# A minibinder interface with an MmcB-related protein

The starting design was a 65-residue helical minibinder that lay against strands, loops and short stretches of helix on its target, a DNA repair protein MmcB-related protein from Alphaproteobacteria.

Target sequence: MKHNRNKFLFEKELPIVGQFGAEDITRGVCRYLWSLGYSPLTEFKLTSNRRVDVMGLNSKGFYIVIEVKSSVADFRSDDKWRDYLPFADQMYFAVANGFPIEILPEECGLMIADAYNAAILREAKIVRVNAARRKTQHVQFAKTAASRLYRMDDPRY

Starting design: MSEEERERFIDKAVEELRDEGLDSPNFLNFVRFQFRNAPDEELERLAAQLLEQVRRYARLRRRRR

A model of the two together, with the target as the first chain:
Amino acid sequence: MKHNRNKFLFEKELPIVGQFGAEDITRGVCRYLWSLGYSPLTEFKLTSNRRVDVMGLNSKGFYIVIEVKSSVADFRSDDKWRDYLPFADQMYFAVANGFPIEILPEECGLMIADAYNAAILREAKIVRVNAARRKTQHVQFAKTAASRLYRMDDPRY
Amino acid sequence: MSEEERERFIDKAVEELRDEGLDSPNFLNFVRFQFRNAPDEELERLAAQLLEQVRRYARLRRRRR
């Protein structure tokens, strides 16, 4: 994910299908998750030091991980997403219209998204995060959220 | 394209998705919203892309059973 970059979307026509950037898909995914009662954090750092594109937490302590793929060129046939599985009660890939979803791992759910919303194409199976990891992850999620809020309230020069 | 022609096209596309086994109200509502907000010149292409995407997926899933 790109940090601290100026976004010039207002200077361009809406992107054609298949050219949505990762920021666009992430926005739609987060809006969808919010509507389901999840609080999303983007670029969430796991205790394993891996970073997920979106981590959602709901009121029951349930974690949903979303990996965003904006183009085929960004997708690599590697298993780094497997490292996320122990930290997720459900795991989805999120892509735009036209993405060749047949190349994505069948073990994960699928969402179709645009910059405004998302919807599930394939439901992710539920594999519960173990109790010790969940307890630690609650602390990490809370600290991450609180830190970002504090920086918004007290921005540095 | 008139508003009535757009709605008939969208209805047909949604029914084709439903025929592929995608009858989740949430997914179909998302698709309707996406198509209703598409520019006229993009609507047919957007729908064709999604239908092809879903049909390829459904065919692969059926053959692997």

From binder helix 2, F27 rested on target A119 and L121, while F30 covered target I112–D114 and N117–A119. Binder N26 hydrogen-bonded to target Y32, and binder Q34 to target N97 and D114. Along helix 3, L46 met target V17 and N97, and Q53 hydrogen-bonded to the backbone of target A96, G98 and F99. Binder R56 and R64 formed salt bridges with target E102 and E106, respectively.

All structures and outcomes here are computed predictions, untested by experiment. Each mutant was made from, and compared with, the best binder so far, called the working design.

## Helix 3 and its polar partners

Y57E ranked worse than the starting design. The tyrosine had lain against target I101 and R122, whereas the glutamate contacted L121 and formed a salt bridge with R122. The backbone of binder L46 and L50 gained hydrogen bonds to target N97, but the Q34 and L46 side chains lost contact with it, and binder Q53 left target I101. These losses may have outweighed the new charge pair.

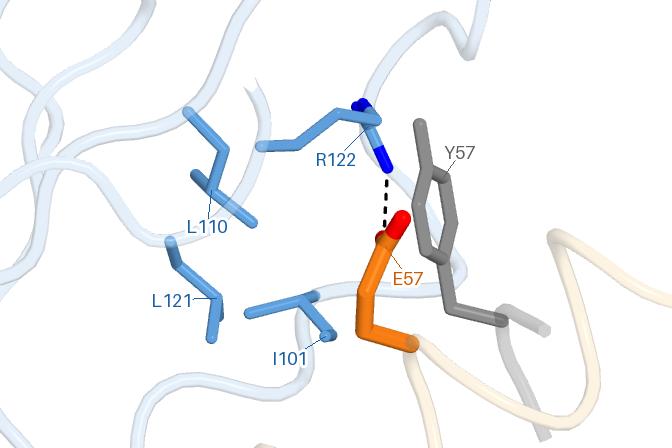
Y57E beside target I101, L121 and R122, with the old side chain in gray, the new one in orange and target residues in blue. The close-ups each come from a single predicted structure, whose polar contacts are dashed; some don't hold up in repeat predictions, and the text doesn't count them.

L46Q sent computed binding sharply down. The leucine had touched target V17 and N97, and the mutant could not be placed reliably on the target. A polar amide was probably a poor substitute for a hydrocarbon side chain at this site.

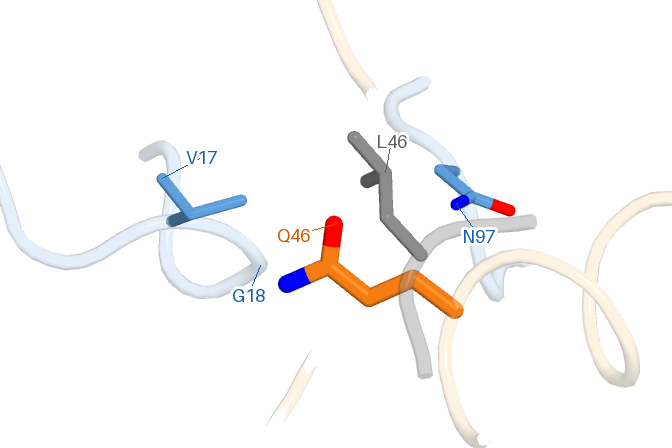
L46Q with target V17, G18 and N97.

R64L was predicted to diminish binding. Near the end of helix 3, leucine still reached target E106 but could not reproduce the arginine's salt bridge. This suggested that the positive charge mattered beyond simple contact, and the starting design was retained.

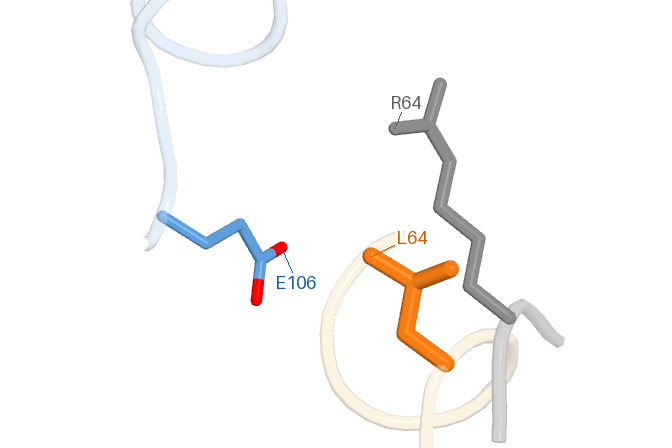
R64L next to target E106.

## Around target N97 and the neighbouring strands

N26D/Q49A was predicted to improve binding and became the working design. In helix 2, D26 gave up the hydrogen bond to target Y32 and only grazed A119. In helix 3, where Q49 had skimmed target G98, the smaller alanine settled against N97, which also gained a hydrogen bond from the backbone of binder L46. A closer fit to this loop could explain the gain, although neither mutation was tested alone.

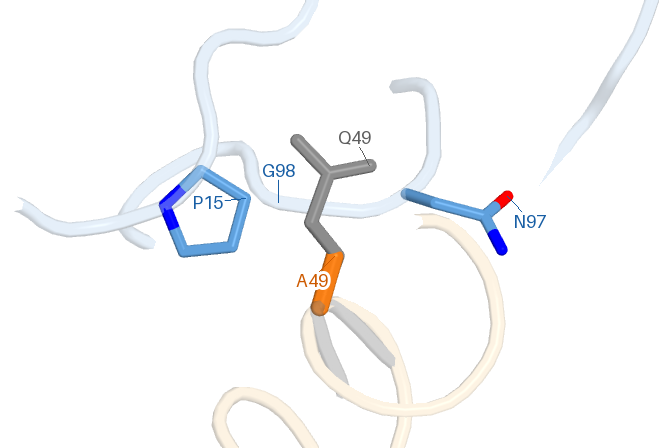
Q49A near target P15, N97 and G98, with the old binder superimposed on the new pose.

F33R produced a far poorer predicted binder. This helix 2 phenylalanine had no consistent target partner, and the arginine scarcely reached target N117. Elsewhere, binder F27 lost contact with target I112, and the L46 backbone lost its bond to target N97. F33 may therefore have helped to position the binding helices indirectly.

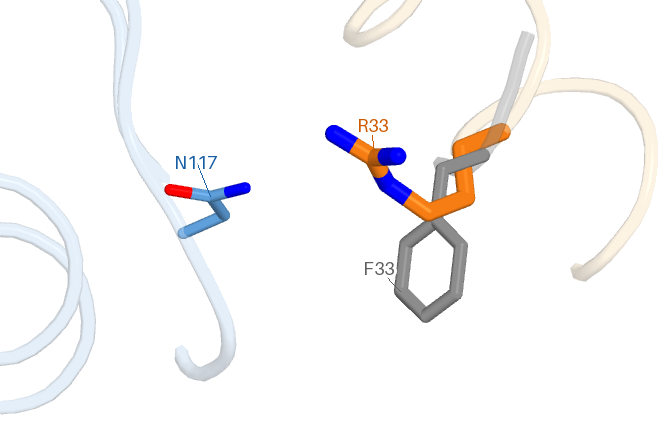
F33R alongside target N117.

Y57E, now made on the N26D/Q49A background, ranked better and was carried forward. Glutamate again exchanged contact with target I101 for a salt bridge with R122, while staying against L121, and binder R56 again took up contact with I101. This time no contacts were lost elsewhere. The intervening mutations may have let the charge pair form without disturbing the arrangement around target N97.

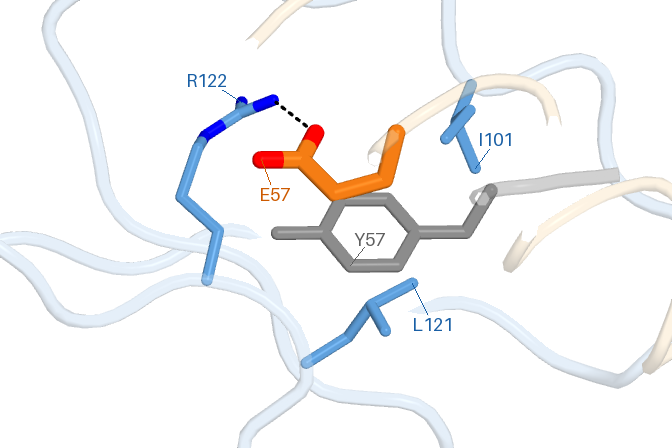
Y57E among target I101, L121 and R122.

Q53W was predicted to impair binding severely, and no dependable bound arrangement emerged. The glutamine had hydrogen-bonded to the backbone of target A96, G98 and F99 while nestling against N97, G98 and I101. Its amide can both donate and accept hydrogen bonds, a role that the bulky indole was unlikely to fill.

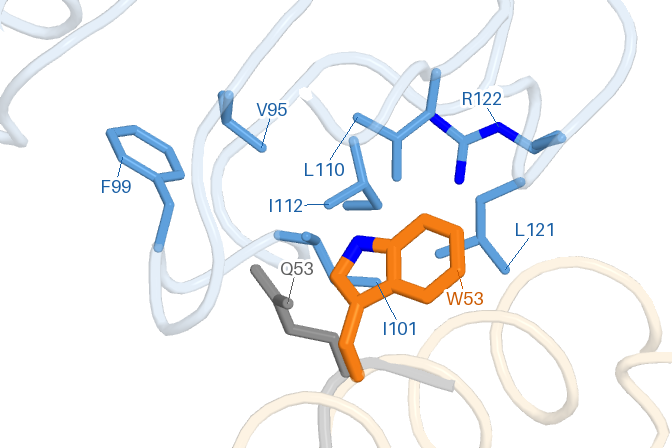
Q53W overlaid on the earlier design's pose, with target residues including V95, F99, I101 and I112.

A49E ranked far worse. The alanine had sat directly against target N97, but the mutant's placement was too uncertain to assign contacts. Together with the earlier replacement of glutamine, this was consistent with limited room beside the loop, although the added charge could also have contributed.

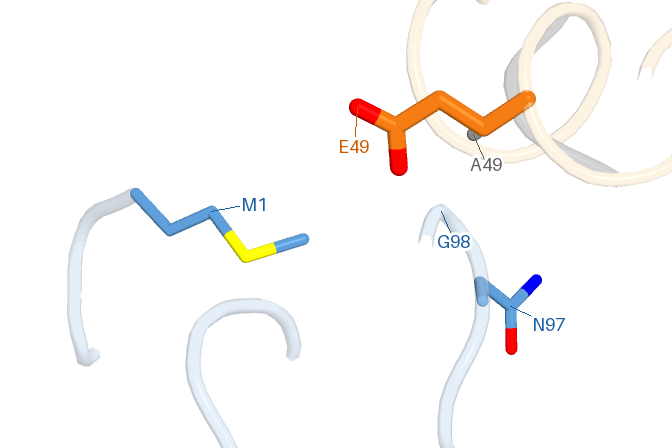
A49E placed on the earlier design's pose, near target M1, N97 and G98.

## The flanks of the interface

L60R was predicted to boost binding and joined the working design. Leucine had only brushed target E106 and R122, whereas the longer arginine extended from helix 3 to lie against both. This put like charges close together at R122, and no salt bridge to E106 was seen. Fuller contact, perhaps aided by the nearby acid, apparently offset the repulsion.

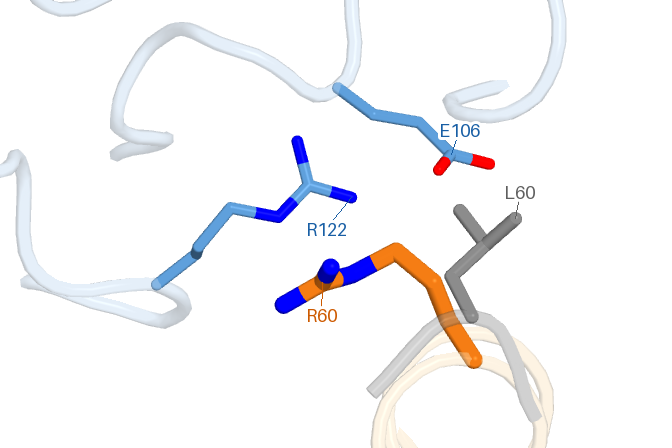
L60R with target E106 and R122.

With M1I/R45V, computed binding fell steeply. Binder M1 had no stable target contact, and R45 in helix 3 had only marginal contact with target I16 and V17. The mutant had no reliable pose, and those sparse contacts did not explain the loss. Valine's low helix propensity was one possibility, but the mutations were not separated.

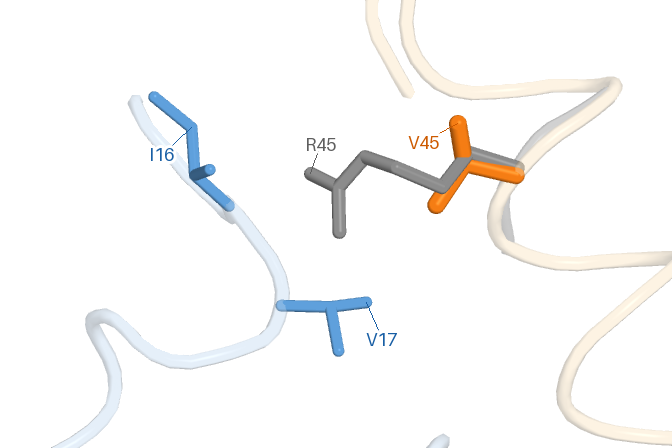
R45V superimposed on the earlier design's pose, beside target I16 and V17.

F33R, repeated on the updated working design, again ranked far worse. Phenylalanine had lightly touched target Y116, and arginine now formed a salt bridge with target D114. However, binder F27 lost target I112 and I120, and the backbone hydrogen bond to target N97 shifted from binder L46 to L50. Both F33R mutants thus disturbed F27, a cost that the salt bridge seemingly could not repay.

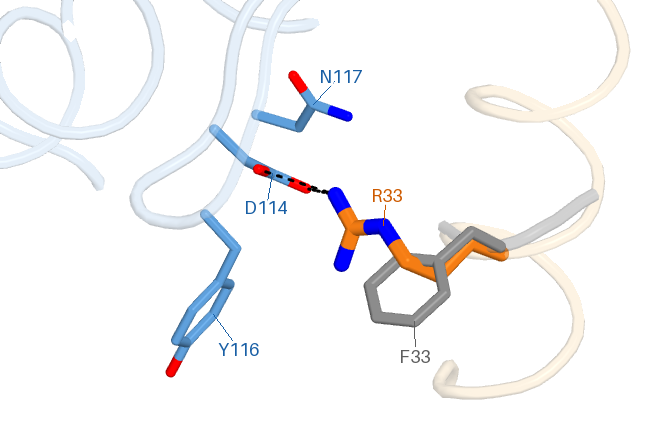
F33R near target D114, Y116 and N117.

R36M was a much poorer predicted binder, although neither side chain at this helix 2 position steadily engaged the target. Binder E42 gained contact with target I16, and binder R63 a salt bridge with target E106. Meanwhile, binder A49 and L50 parted from target N97 and I112, respectively. The binder may have shifted, trading central contacts for less valuable peripheral ones.

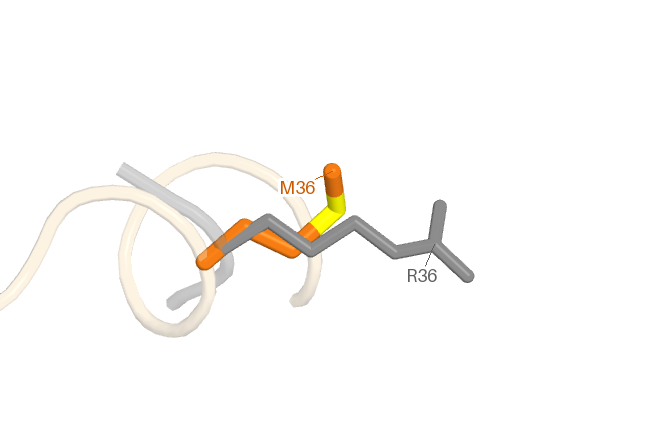
R36M, with no target residue near enough to be drawn.

A38L greatly lowered computed binding and left the binder's placement unresolved. The alanine lay in the loop between helices 2 and 3 and had no persistent target contact, so the interface offered no direct explanation. A larger side chain might have distorted the turn that aligns the helices.

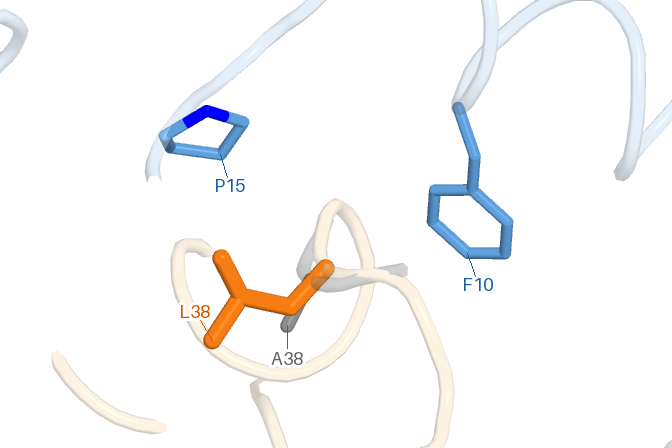
A38L mapped onto the earlier design's pose, with target F10 and P15.

## The surface around target L121 and R122

R60W was predicted to diminish binding greatly. Arginine had lain along target E106 and R122, but the tryptophan mutant gave no trustworthy complex. Since arginine outranked both leucine and tryptophan, this charged patch appeared to suit a long, flexible, polar side chain better than hydrophobic bulk.

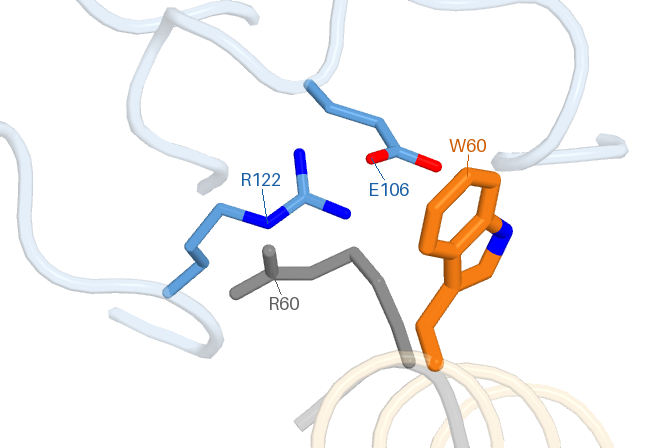
R60W set on the earlier design's pose, next to target E106 and R122.

V54K/R56K also ranked far worse, with no well-defined pose. Binder V54 had just reached target L121, while R56 had contacted target I101 and formed a salt bridge with E102. Lysine at 54 introduced charge near a hydrophobic residue, and lysine at 56 kept the charge but lacked arginine's broad guanidinium group. Either mutation, or both, could have been responsible.

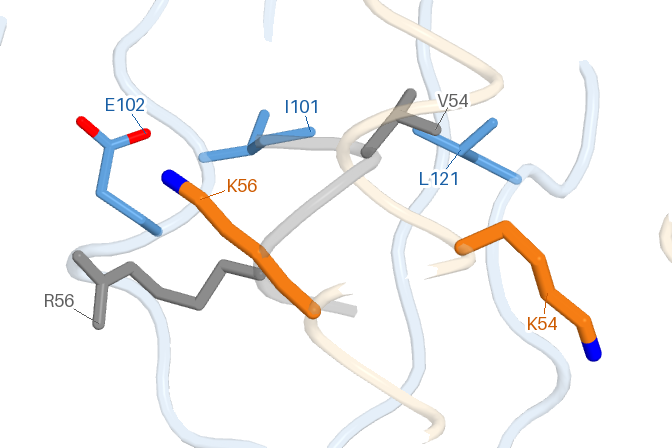
V54K/R56K with target I101, E102 and L121.

Computed binding went up with L22I, which was kept. In the loop before helix 2, isoleucine made only glancing contact with target L121, as leucine had in the working design. The gains lay elsewhere: binder D26 rested against target Y32 and hydrogen-bonded to it, and binder R63 formed a salt bridge with target E106. The differently branched side chain may have subtly adjusted how the binder sat.

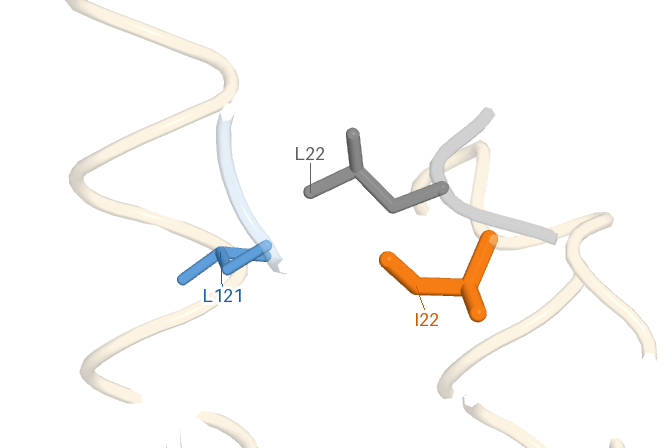
L22I beside target L121.

## The N-terminal part of helix 3

L46Q was again predicted to impair binding severely, this time with an interpretable pose. Glutamine preserved the backbone hydrogen bond to target N97 but lost the leucine's packing against it. In helix 2, D26 separated from target Y32 and F33 from target Y116. These distant losses suggested that L46 supported the seating of both helices, in keeping with the earlier L46Q result.

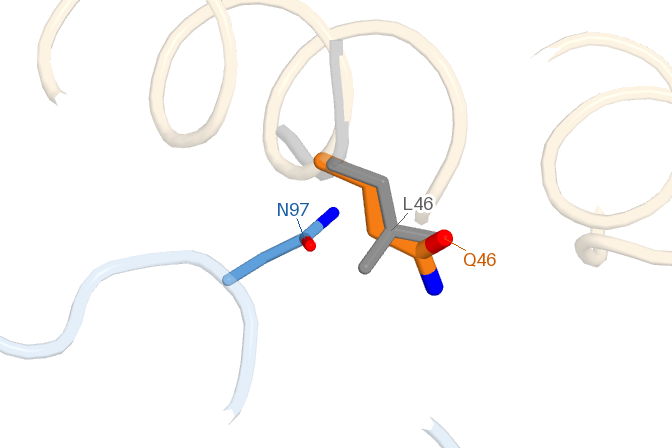
L46Q next to target N97.

E42Q left computed binding essentially unchanged and was not adopted. Glutamate had no regular target partner, whereas the neutral glutamine lay against target I16. Removing the charge and adding this peripheral contact appeared to have little net value.

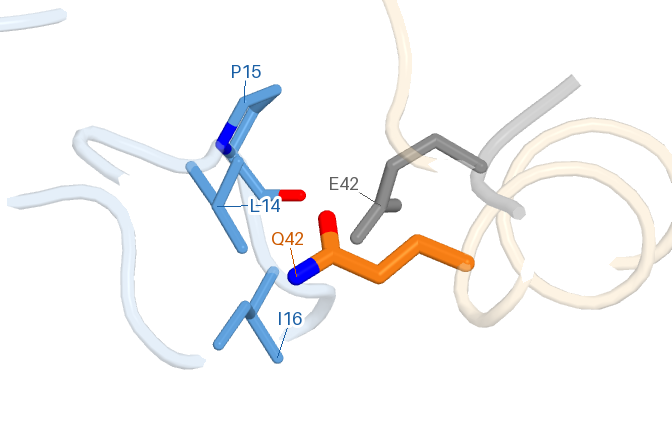
E42Q with target L14, P15 and I16.

## The resulting interface

The best design carried L22I/N26D/Q49A/Y57E/L60R. It ranked far better than the starting design, and its interface was predicted with confidence.

Final design: MSEEERERFIDKAVEELRDEGIDSPDFLNFVRFQFRNAPDEELERLAAALLEQVRREARRRRRRR

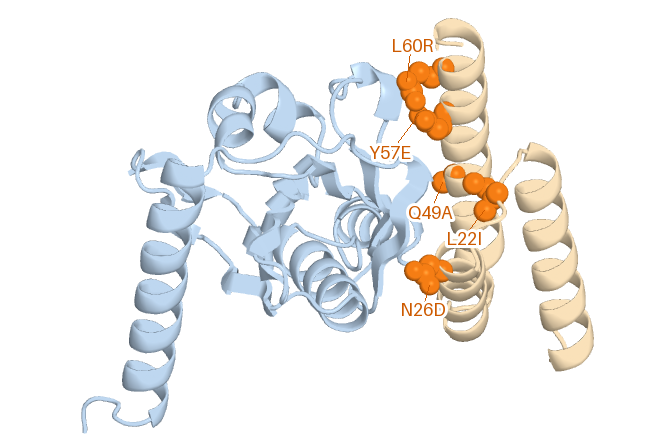
The whole final complex, with the target in pale blue, the binder in pale orange and side chains that differ from the start as orange spheres.

The predictions favored a binder that covered the target's strands with hydrophobic side chains and met the N97 loop with hydrogen bonds. Binder F27, F30 and L50 covered the surface around target I112 and A119, and binder Q34 bonded to target N97 and D114, although none of these positions was varied. At the loop, the preferred binder residues were a hydrophobic leucine at 46, a small alanine at 49 and a glutamine at 53 to engage the target backbone. Isoleucine was favored over leucine at binder position 22, probably indirectly.

Farther along helix 3, the predictions favored charged side chains: R56 against target E102, R60, R63 and R64 around target E106, and E57 against target R122. The benefit of E57 appeared only once N26D/Q49A was present.

On this evidence, the changes to avoid in the binder were glutamine at 46, glutamate at 49, tryptophan at 53 or 60, leucine at 64, and the pairs M1I/R45V and V54K/R56K. Binder F33, R36 and A38 were also best left alone despite having little direct contact. Throughout, a new salt bridge went with better predicted binding only when the existing contacts around target N97 and I112 were preserved.